# A minibinder against a thiamine phosphate synthase/TenI domain

The target is a thiamine phosphate synthase/TenI domain-containing protein from Bacillota.

Target sequence: MGILGNSEDFYSRVIAVTNRHLCAGPYLEQIERICRRQPGAVIVREKDMGPEDYELLYRQVREICQTYGVPCIAHTYAKAALHVGSRAIHVPLHLLKETPKIRGQFDIIGVSIHGKEEALLAERLGASYLTAGHIFATDCKKGVAPRGVEFLENVCEAVCLPVYAIGGMKGEIGCVEEMMAHGARGICVMSECMGW

Starting binder sequence: MSERLYYKLRAAIADLEEVERWLAEFFAGEGIRVRIAVRPIPGSDDAIVYVYLLNLPAGLTEETFWYLNRLARRGVDEIRRRR

In silico complex, binder last:
């Protein structure tokens, strides 16, 4: 038996990352299907929206997540998150570097990193958790070579932050347990969760 | 491998007695019993402090896990600052 057993409780170690372009059906219905799995969190990552449209969407998604008791993390749009009343955000590293006041505005700051040095910098800049990718090949990042589990191990050894593997992950207990064996706290899924 | 639920914190070796005591009290205030293990960093005045959770309180979300980690880190950093 693995670390988490054969239970669907492993979803607490899975972070679902949205992308409406990968959603075949109605988006908010898909958000509800994601929340029924009880993931550890939902990151609302919708990069090609204007800030007002993002704020309205994030509010709707967050209301659904709250009904299910699922943490709902904004992505990139700090002002939108604050207007909605959220204090949890996920940002690319460069935004955290360019906007240091985010640390004072948010209780939870997730950061995407793609190298050990980026992980160390994100930690120094006040990140709460990291996503480390891409571990395996994925259609979402065509043309980007995967970094493999050795990269994941190196990041997890270097920092004192929870690290979630992203890129080529499957929302299955075996994948979660494999990444945890390399030091990760859990995994992030994107393509899979938009089709749950 | 059953102890995969933990916090990992960096502290000065000189502070370890106070840090361990403080962390146990901090997590107990949150309803969490812990086991603490320490690993000195070779060539450094610091150590890595592993705080293993022996129980999970009802309603512990990943967001709460991250938030408690941030508070724990601030508490440990405050001990260093007071030195």
């Amino acid at each position: 038996m693995g670390i988490l057993g054969n239970s669907e409780d492993f979803y607490s170690r899975v972070i679902a990352v949205t992308n409406r372009h990968l959603c075949a059906g109605p988006y908010l219905e898909q958000i509800e299907r994601i929340c029924r799995r009880q993931p550890g969190a939902v990151i609302v990552r919708e990069k090609d929206m204007g800030p007002e449209d993002y704020e309205l969407l994030y509010r709707q998604v967050r209301e659904i997540c709250q009904t299910y008791g699922v943490p709902c993390i904004a992505h990139t749009y700090a002002k939108a998150a604050l207007h909605v009343g959220s204090r949890a955000i996920h940002v690319p590293l460069h935004l955290l570097k360019e906007t240091p006041k985010i640390r004072g505005q948010f209780d939870i700051i997730g950061v995407s990193i793609h190298g050990k040095e980026e992980a160390l910098l994100a930690e120094r800049l006040g990140a709460s958790y990291l996503t480390a990718g891409h571990i395996f090949a994925t259609d979402c990042k065509k043309g980007v070579a995967p970094r493999g589990v050795e990269f994941l191990e190196n990041v997890c050894e270097a920092v004192c932050l929870p690290v979630y593997a992203i890129g080529g992950m499957k929302g299955e207990i075996g994948c979660v347990e494999e990444m945890m064996a390399h030091g990760a706290r859990g995994i992030c899924v994107m393509s899979e969760c938009m089709g749950w | 491998m059953s102890e995969r639920l933990y916090y990992k914190l960096r502290a000065a070796i000189a502070d370890l007695e106070e840090v361990e005591r403080w962390l146990a009290e901090f997590f107990a205030g949150e309803g969490i019993r812990v086991r603490i293990a320490v690993r000195p960093i070779p060539g450094s005045d610091d150590a890595i402090v592993y705080v293993y959770l022996l129980n999970l309180p009802a309603g512990l979300t990943e967001e709460t896990f991250w938030y408690l980690n941030r508070l724990a880190r601030r508490g440990v950093d405050e001990i260093r600052r007071r030195r």

All structures and binding changes here are computed predictions, not measurements.

## The binder's second helix and third strand

Does Arg70Val, in the binder's second helix, improve binding to the target?

Prediction: Yes. Arginine hydrogen-bonds to the backbone of target Arg103, Phe106 and Asp107, whereas valine simply rests against target Ser128. Those bonds may not repay the cost of pinning down a long, charged side chain. This variant becomes the working design, on which further edits are made.

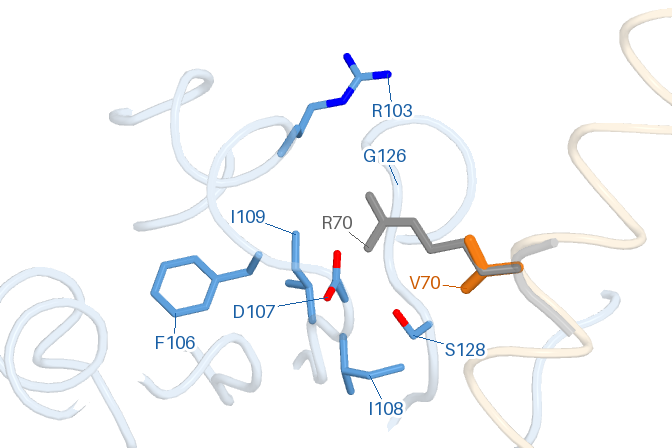
Arg70Val near target Arg103, Phe106, Asp107 and Ser128, with the old side chain gray, the new one orange and target residues blue. These views use one predicted model apiece and draw its polar contacts as dashes; the discussion ignores those that don't recur across predictions.

Would the Trp66Tyr variant be a stronger or a weaker candidate for binding?

Prediction: Much weaker, it seems. From the same helix, tryptophan covers target Ile15, Ile73, Ile108, Tyr129, Pro162 and Tyr164, and hydrogen-bonds to Tyr164. Tyrosine may fit this largely hydrophobic patch poorly, but the variant cannot be placed reliably, so its contacts are unknown. Trp66 stays.

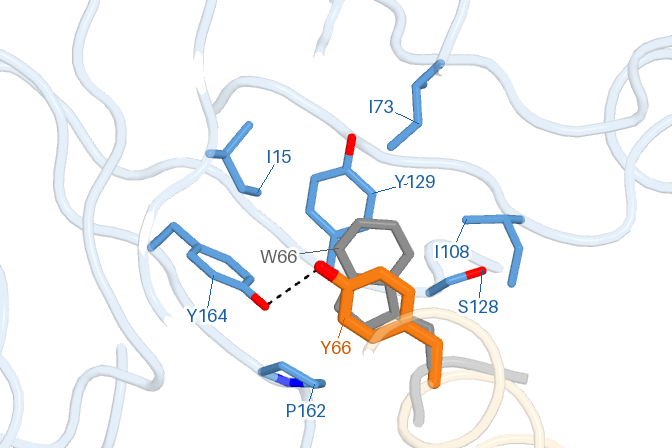
Trp66Tyr among target Ile15, Ile73, Ile108, Tyr129 and Tyr164.

Is the binder worse than the working design after Leu53Met?

Prediction: No, it binds about the same. Neither side chain at this third-strand position keeps a lasting contact with the target. Leucine is retained.

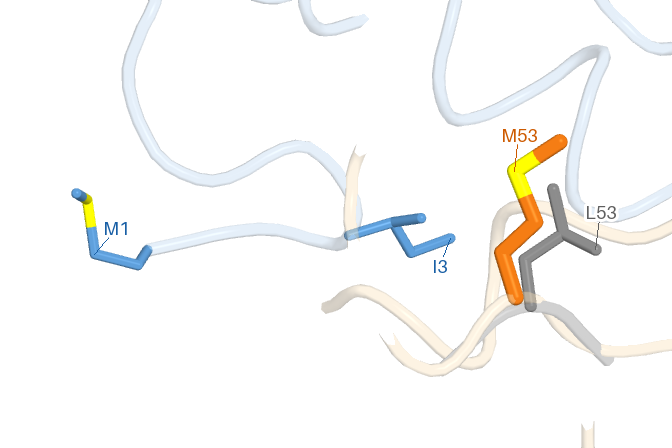
Leu53Met with target Met1 and Ile3.

What is the net effect on binding of Phe65Tyr, in the second helix?

Prediction: Essentially none. Both rings lie against target Pro162 and Arg185, so the added hydroxyl seems to offer little. Binder Arg73 gains a hydrogen bond to the backbone of target Cys160 without evident benefit, and the edit is set aside.

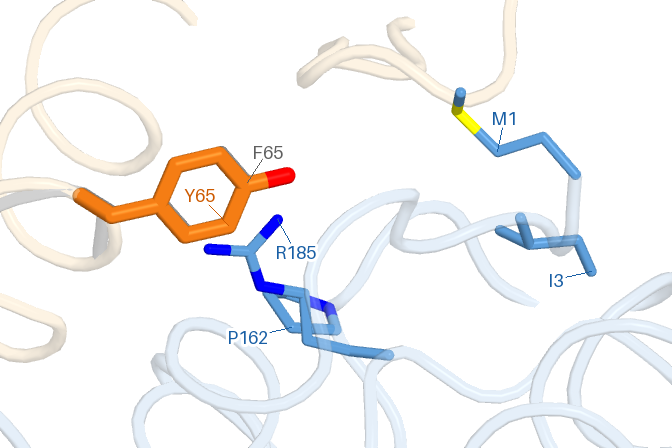
Phe65Tyr beside target Pro162 and Arg185.

Does Asn69Met, one helical turn along, tend to improve or spoil binding?

Prediction: It tends to spoil it. Asparagine only grazes target Cys160, Leu161 and Pro162, while methionine presses on target Ser128 and Pro162. Binder Arg73 gains contacts with target Cys160, but binder Trp66 loses touch with Pro162. Methionine may be crowding its neighbor, and it is not kept.

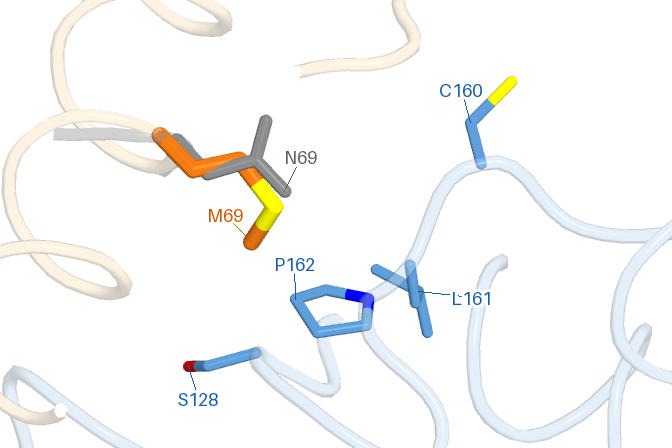
Asn69Met with target Ser128, Cys160, Leu161 and Pro162.

Assume Trp66Phe is introduced. Is binding expected to drop?

Prediction: Yes, sharply. Phenylalanine still meets target Ile108, Tyr129, Pro162 and Tyr164, but loses Ile15, Ile73 and the hydrogen bond to Tyr164. A smaller ring that is just as rigid may be unable to adapt to this patch. The working design keeps tryptophan.

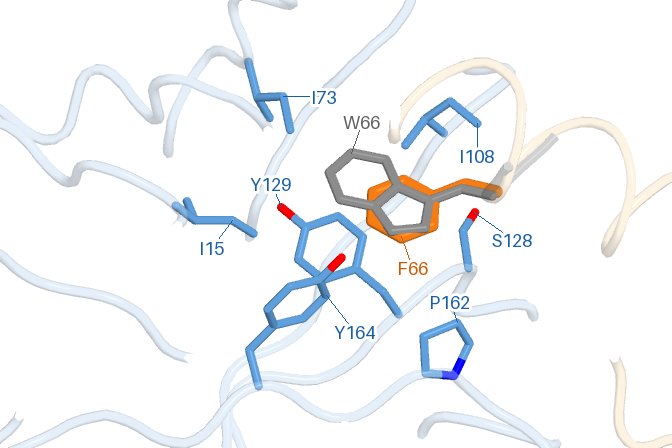
Trp66Phe among target Ile15, Ile73, Ile108, Tyr129 and Tyr164.

Does Glu62Phe, near the start of the second helix, improve binding?

Prediction: No, it makes binding far worse. Glutamate forms a salt bridge with target Arg185 and a hydrogen bond with target Tyr164. Phenylalanine loses both, though it touches target Ile15, Gly40 and Tyr164. Elsewhere, the backbone of binder Tyr6 gains a hydrogen bond to Arg185, and binder Phe65 leaves target Pro162. Extra hydrophobic contact apparently cannot replace the polar pairing, so Glu62 remains.

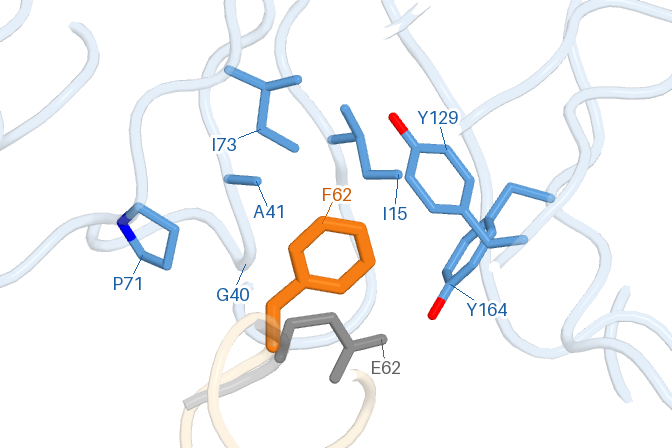
Glu62Phe near target Ile15, Gly40 and Tyr164.

## Around the target's Cys160 loop

Would Leu9Ile, in the binder's first strand, make a stronger or a weaker candidate?

Prediction: Neither; it seems equivalent. Both isomers only brush target Cys160. Binder Lys8 loses a hydrogen bond to the backbone of target Glu157 at no apparent cost. Leucine stays.

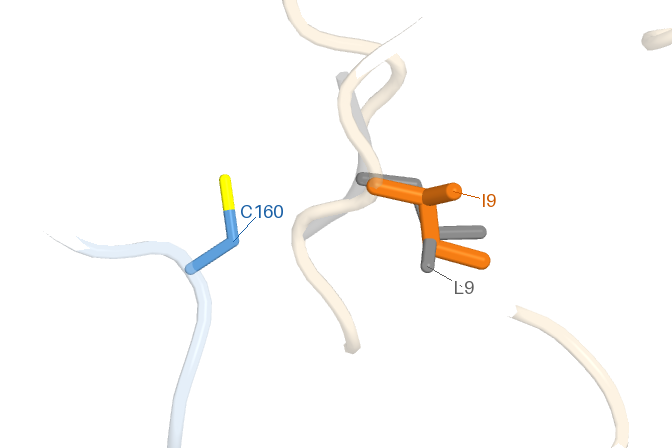
Leu9Ile beside target Cys160.

Is the binder worse than the working design after Asn69His?

Prediction: No, it binds better. Histidine turns asparagine's glancing contact with this loop into packing against target Leu161, and binder Arg73 gains a hydrogen bond to the backbone of target Ala127. Binder Lys8 and Phe65 let go of target Glu157 and Pro162, respectively. Unlike methionine, the flat ring leaves the contacts of binder Trp66 intact, which may explain the difference. His69 joins the working design.

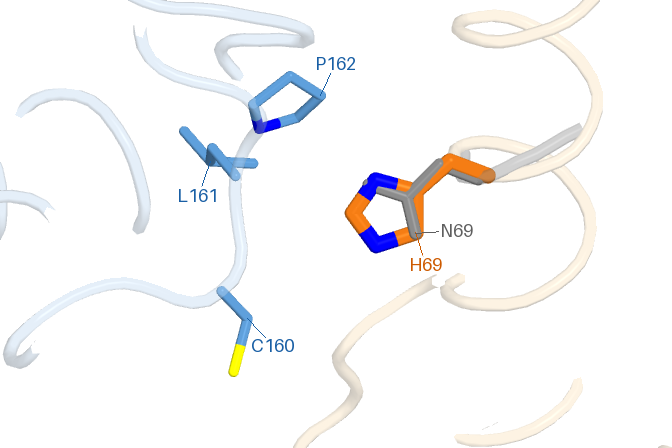
Asn69His with target Cys160, Leu161 and Pro162.

## The binder's N-terminal segment

What is the net effect on binding of altering the working design by Ser2Glu?

Prediction: No real change. Neither residue in this loop holds on to the target. Binder His69 picks up a hydrogen bond to the backbone of target Cys160, to little effect, and the edit is not carried forward.

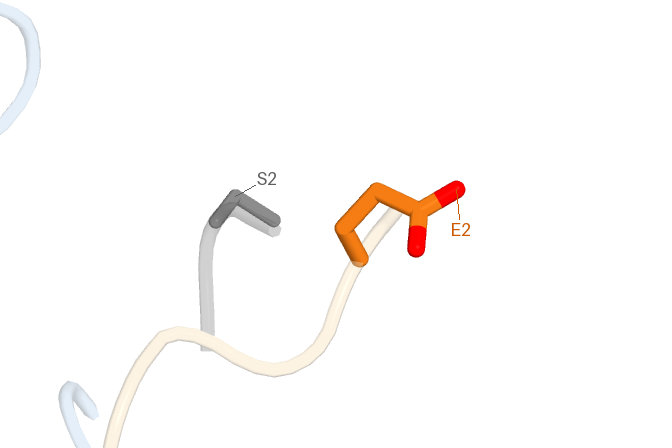
Ser2Glu, with the old binder laid onto the new pose and no target residue close enough to draw.

Does Tyr6Trp, in the first strand, tend to improve or spoil binding?

Prediction: It seems to do neither. Tyrosine has no consistent partner, whereas tryptophan reaches target Arg185. Binder Phe65 also regains target Pro162, and binder His69 bonds to the backbone of target Cys160. The contacts do not explain why no gain follows. Tyr6 stays.

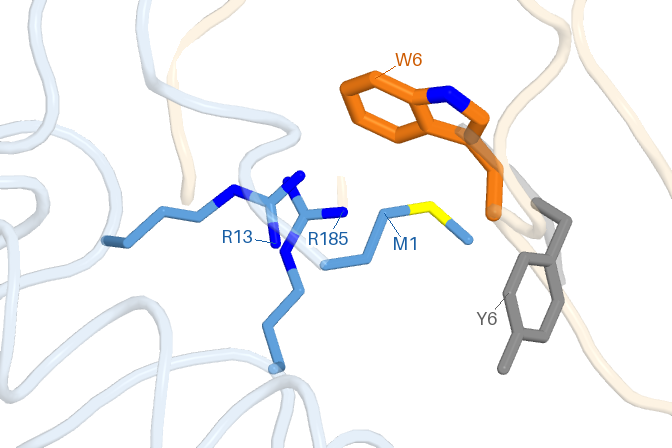
Tyr6Trp with target Met1, Arg13 and Arg185.

Assume Leu5Asn is introduced in the same strand. Is binding expected to drop?

Prediction: No, it is expected to rise. Leucine hardly reaches target Arg13 and Arg185, while asparagine hydrogen-bonds to both. The backbone of binder Arg4 also gains a bond to Arg13. Arginines are hydrogen-bond donors, so an amide oxygen probably suits them better than a hydrocarbon does. Asn5 enters the working design.

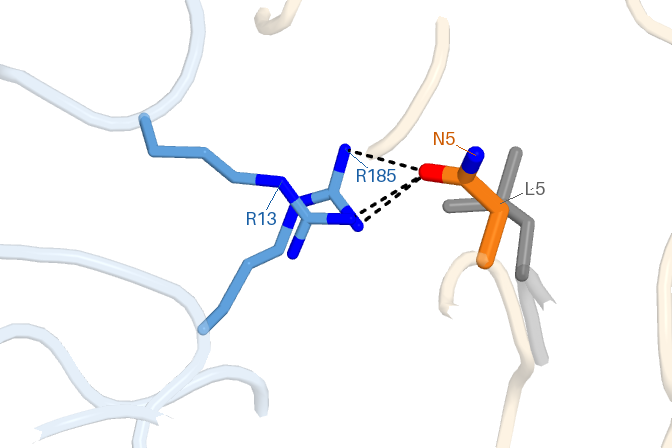
Leu5Asn with target Arg13 and Arg185.

## The target's hydrophobic patch

Does Trp66Met improve binding to the target?

Prediction: No, it is roughly neutral. Methionine keeps target Ile108, Tyr129 and Tyr164, but gives up Ile15, Ile73, Pro162 and the hydrogen bond. Binder Val70 regains a lapsed contact with target Ser128, while binder Glu62 stops packing against target Arg185. Lost contacts alone therefore cannot explain the phenylalanine result. A flexible chain may settle where smaller rings cannot, although the working design has also changed since those variants. Trp66 is retained.

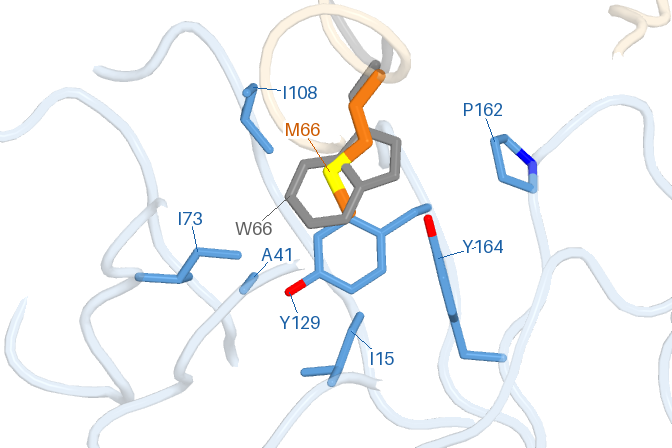
Trp66Met among target Ile15, Ile73, Ile108, Tyr129 and Tyr164.

## The binder's loop beside target Arg13

Would the Arg4Glu variant be a stronger or a weaker candidate for binding?

Prediction: Neither, it seems. Glutamate loses arginine's contact with target Met180 but preserves the backbone hydrogen bond to target Arg13. That bond needs no particular side chain, which may be why reversing the charge matters little. Arg4 stays.

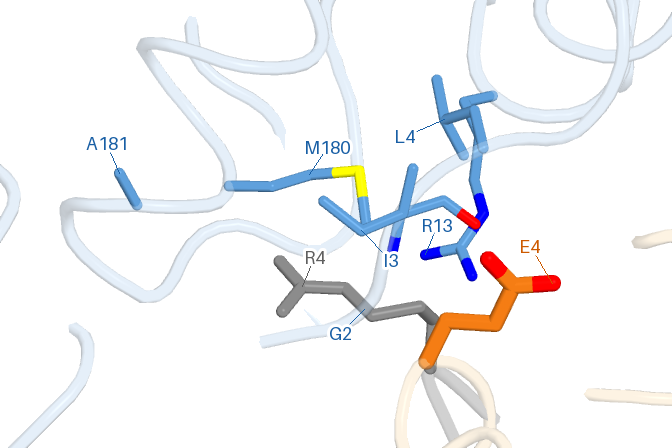
Arg4Glu near target Ile3, Arg13 and Met180.

Is the binder worse than the working design after Arg4Gln?

Prediction: No, it binds about the same. Glutamine keeps the contacts with target Arg13 and Met180, lies against target Ile3 and hydrogen-bonds to its backbone. Binder Glu62 loses its packing against target Arg185. The side chain at position 4 again seems to matter little, and the edit is left out.

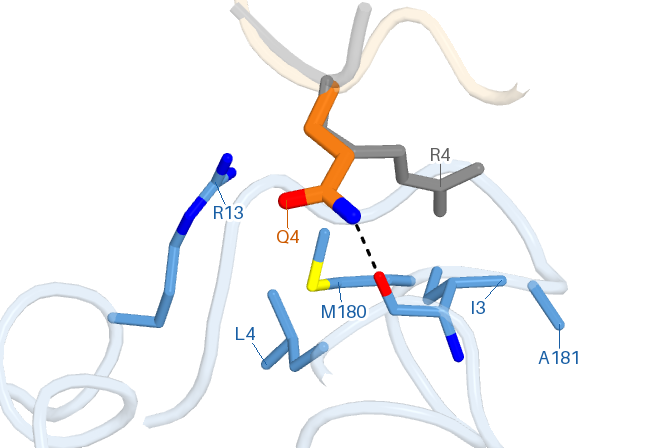
Arg4Gln near target Ile3, Arg13 and Met180.

## The whole interface

The best design overall carries Leu5Asn, Asn69His and Arg70Val. It is predicted to bind far better than the starting binder, with a confidently modelled interface.

Final sequence: MSERNYYKLRAAIADLEEVERWLAEFFAGEGIRVRIAVRPIPGSDDAIVYVYLLNLPAGLTEETFWYLHVLARRGVDEIRRRR

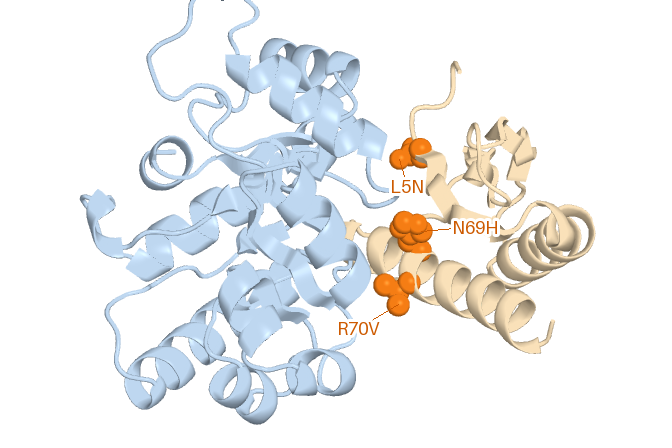
The final complex, with the target pale blue, the binder pale orange and side chains that differ from the start as orange spheres.

What does this target want from a binder?

The predictions favor a helix anchored at two positions. Position 66 takes tryptophan, or methionine, against the hydrophobic patch around target Ile108, Tyr129 and Tyr164. Position 62 takes glutamate to pair with target Arg185 and Tyr164. Along that helix, they prefer histidine at 69 and compact valine over arginine at 70. In the first strand, they favor asparagine at 5 facing target Arg13 and Arg185, while binder Lys8 bonds to the backbone of target Cys156 and Val159.

The edits tried at binder positions 2, 4, 6, 9, 53 and 65 make little predicted difference. The predictions argue against methionine at 69, and strongly against phenylalanine or tyrosine at 66 and phenylalanine at 62.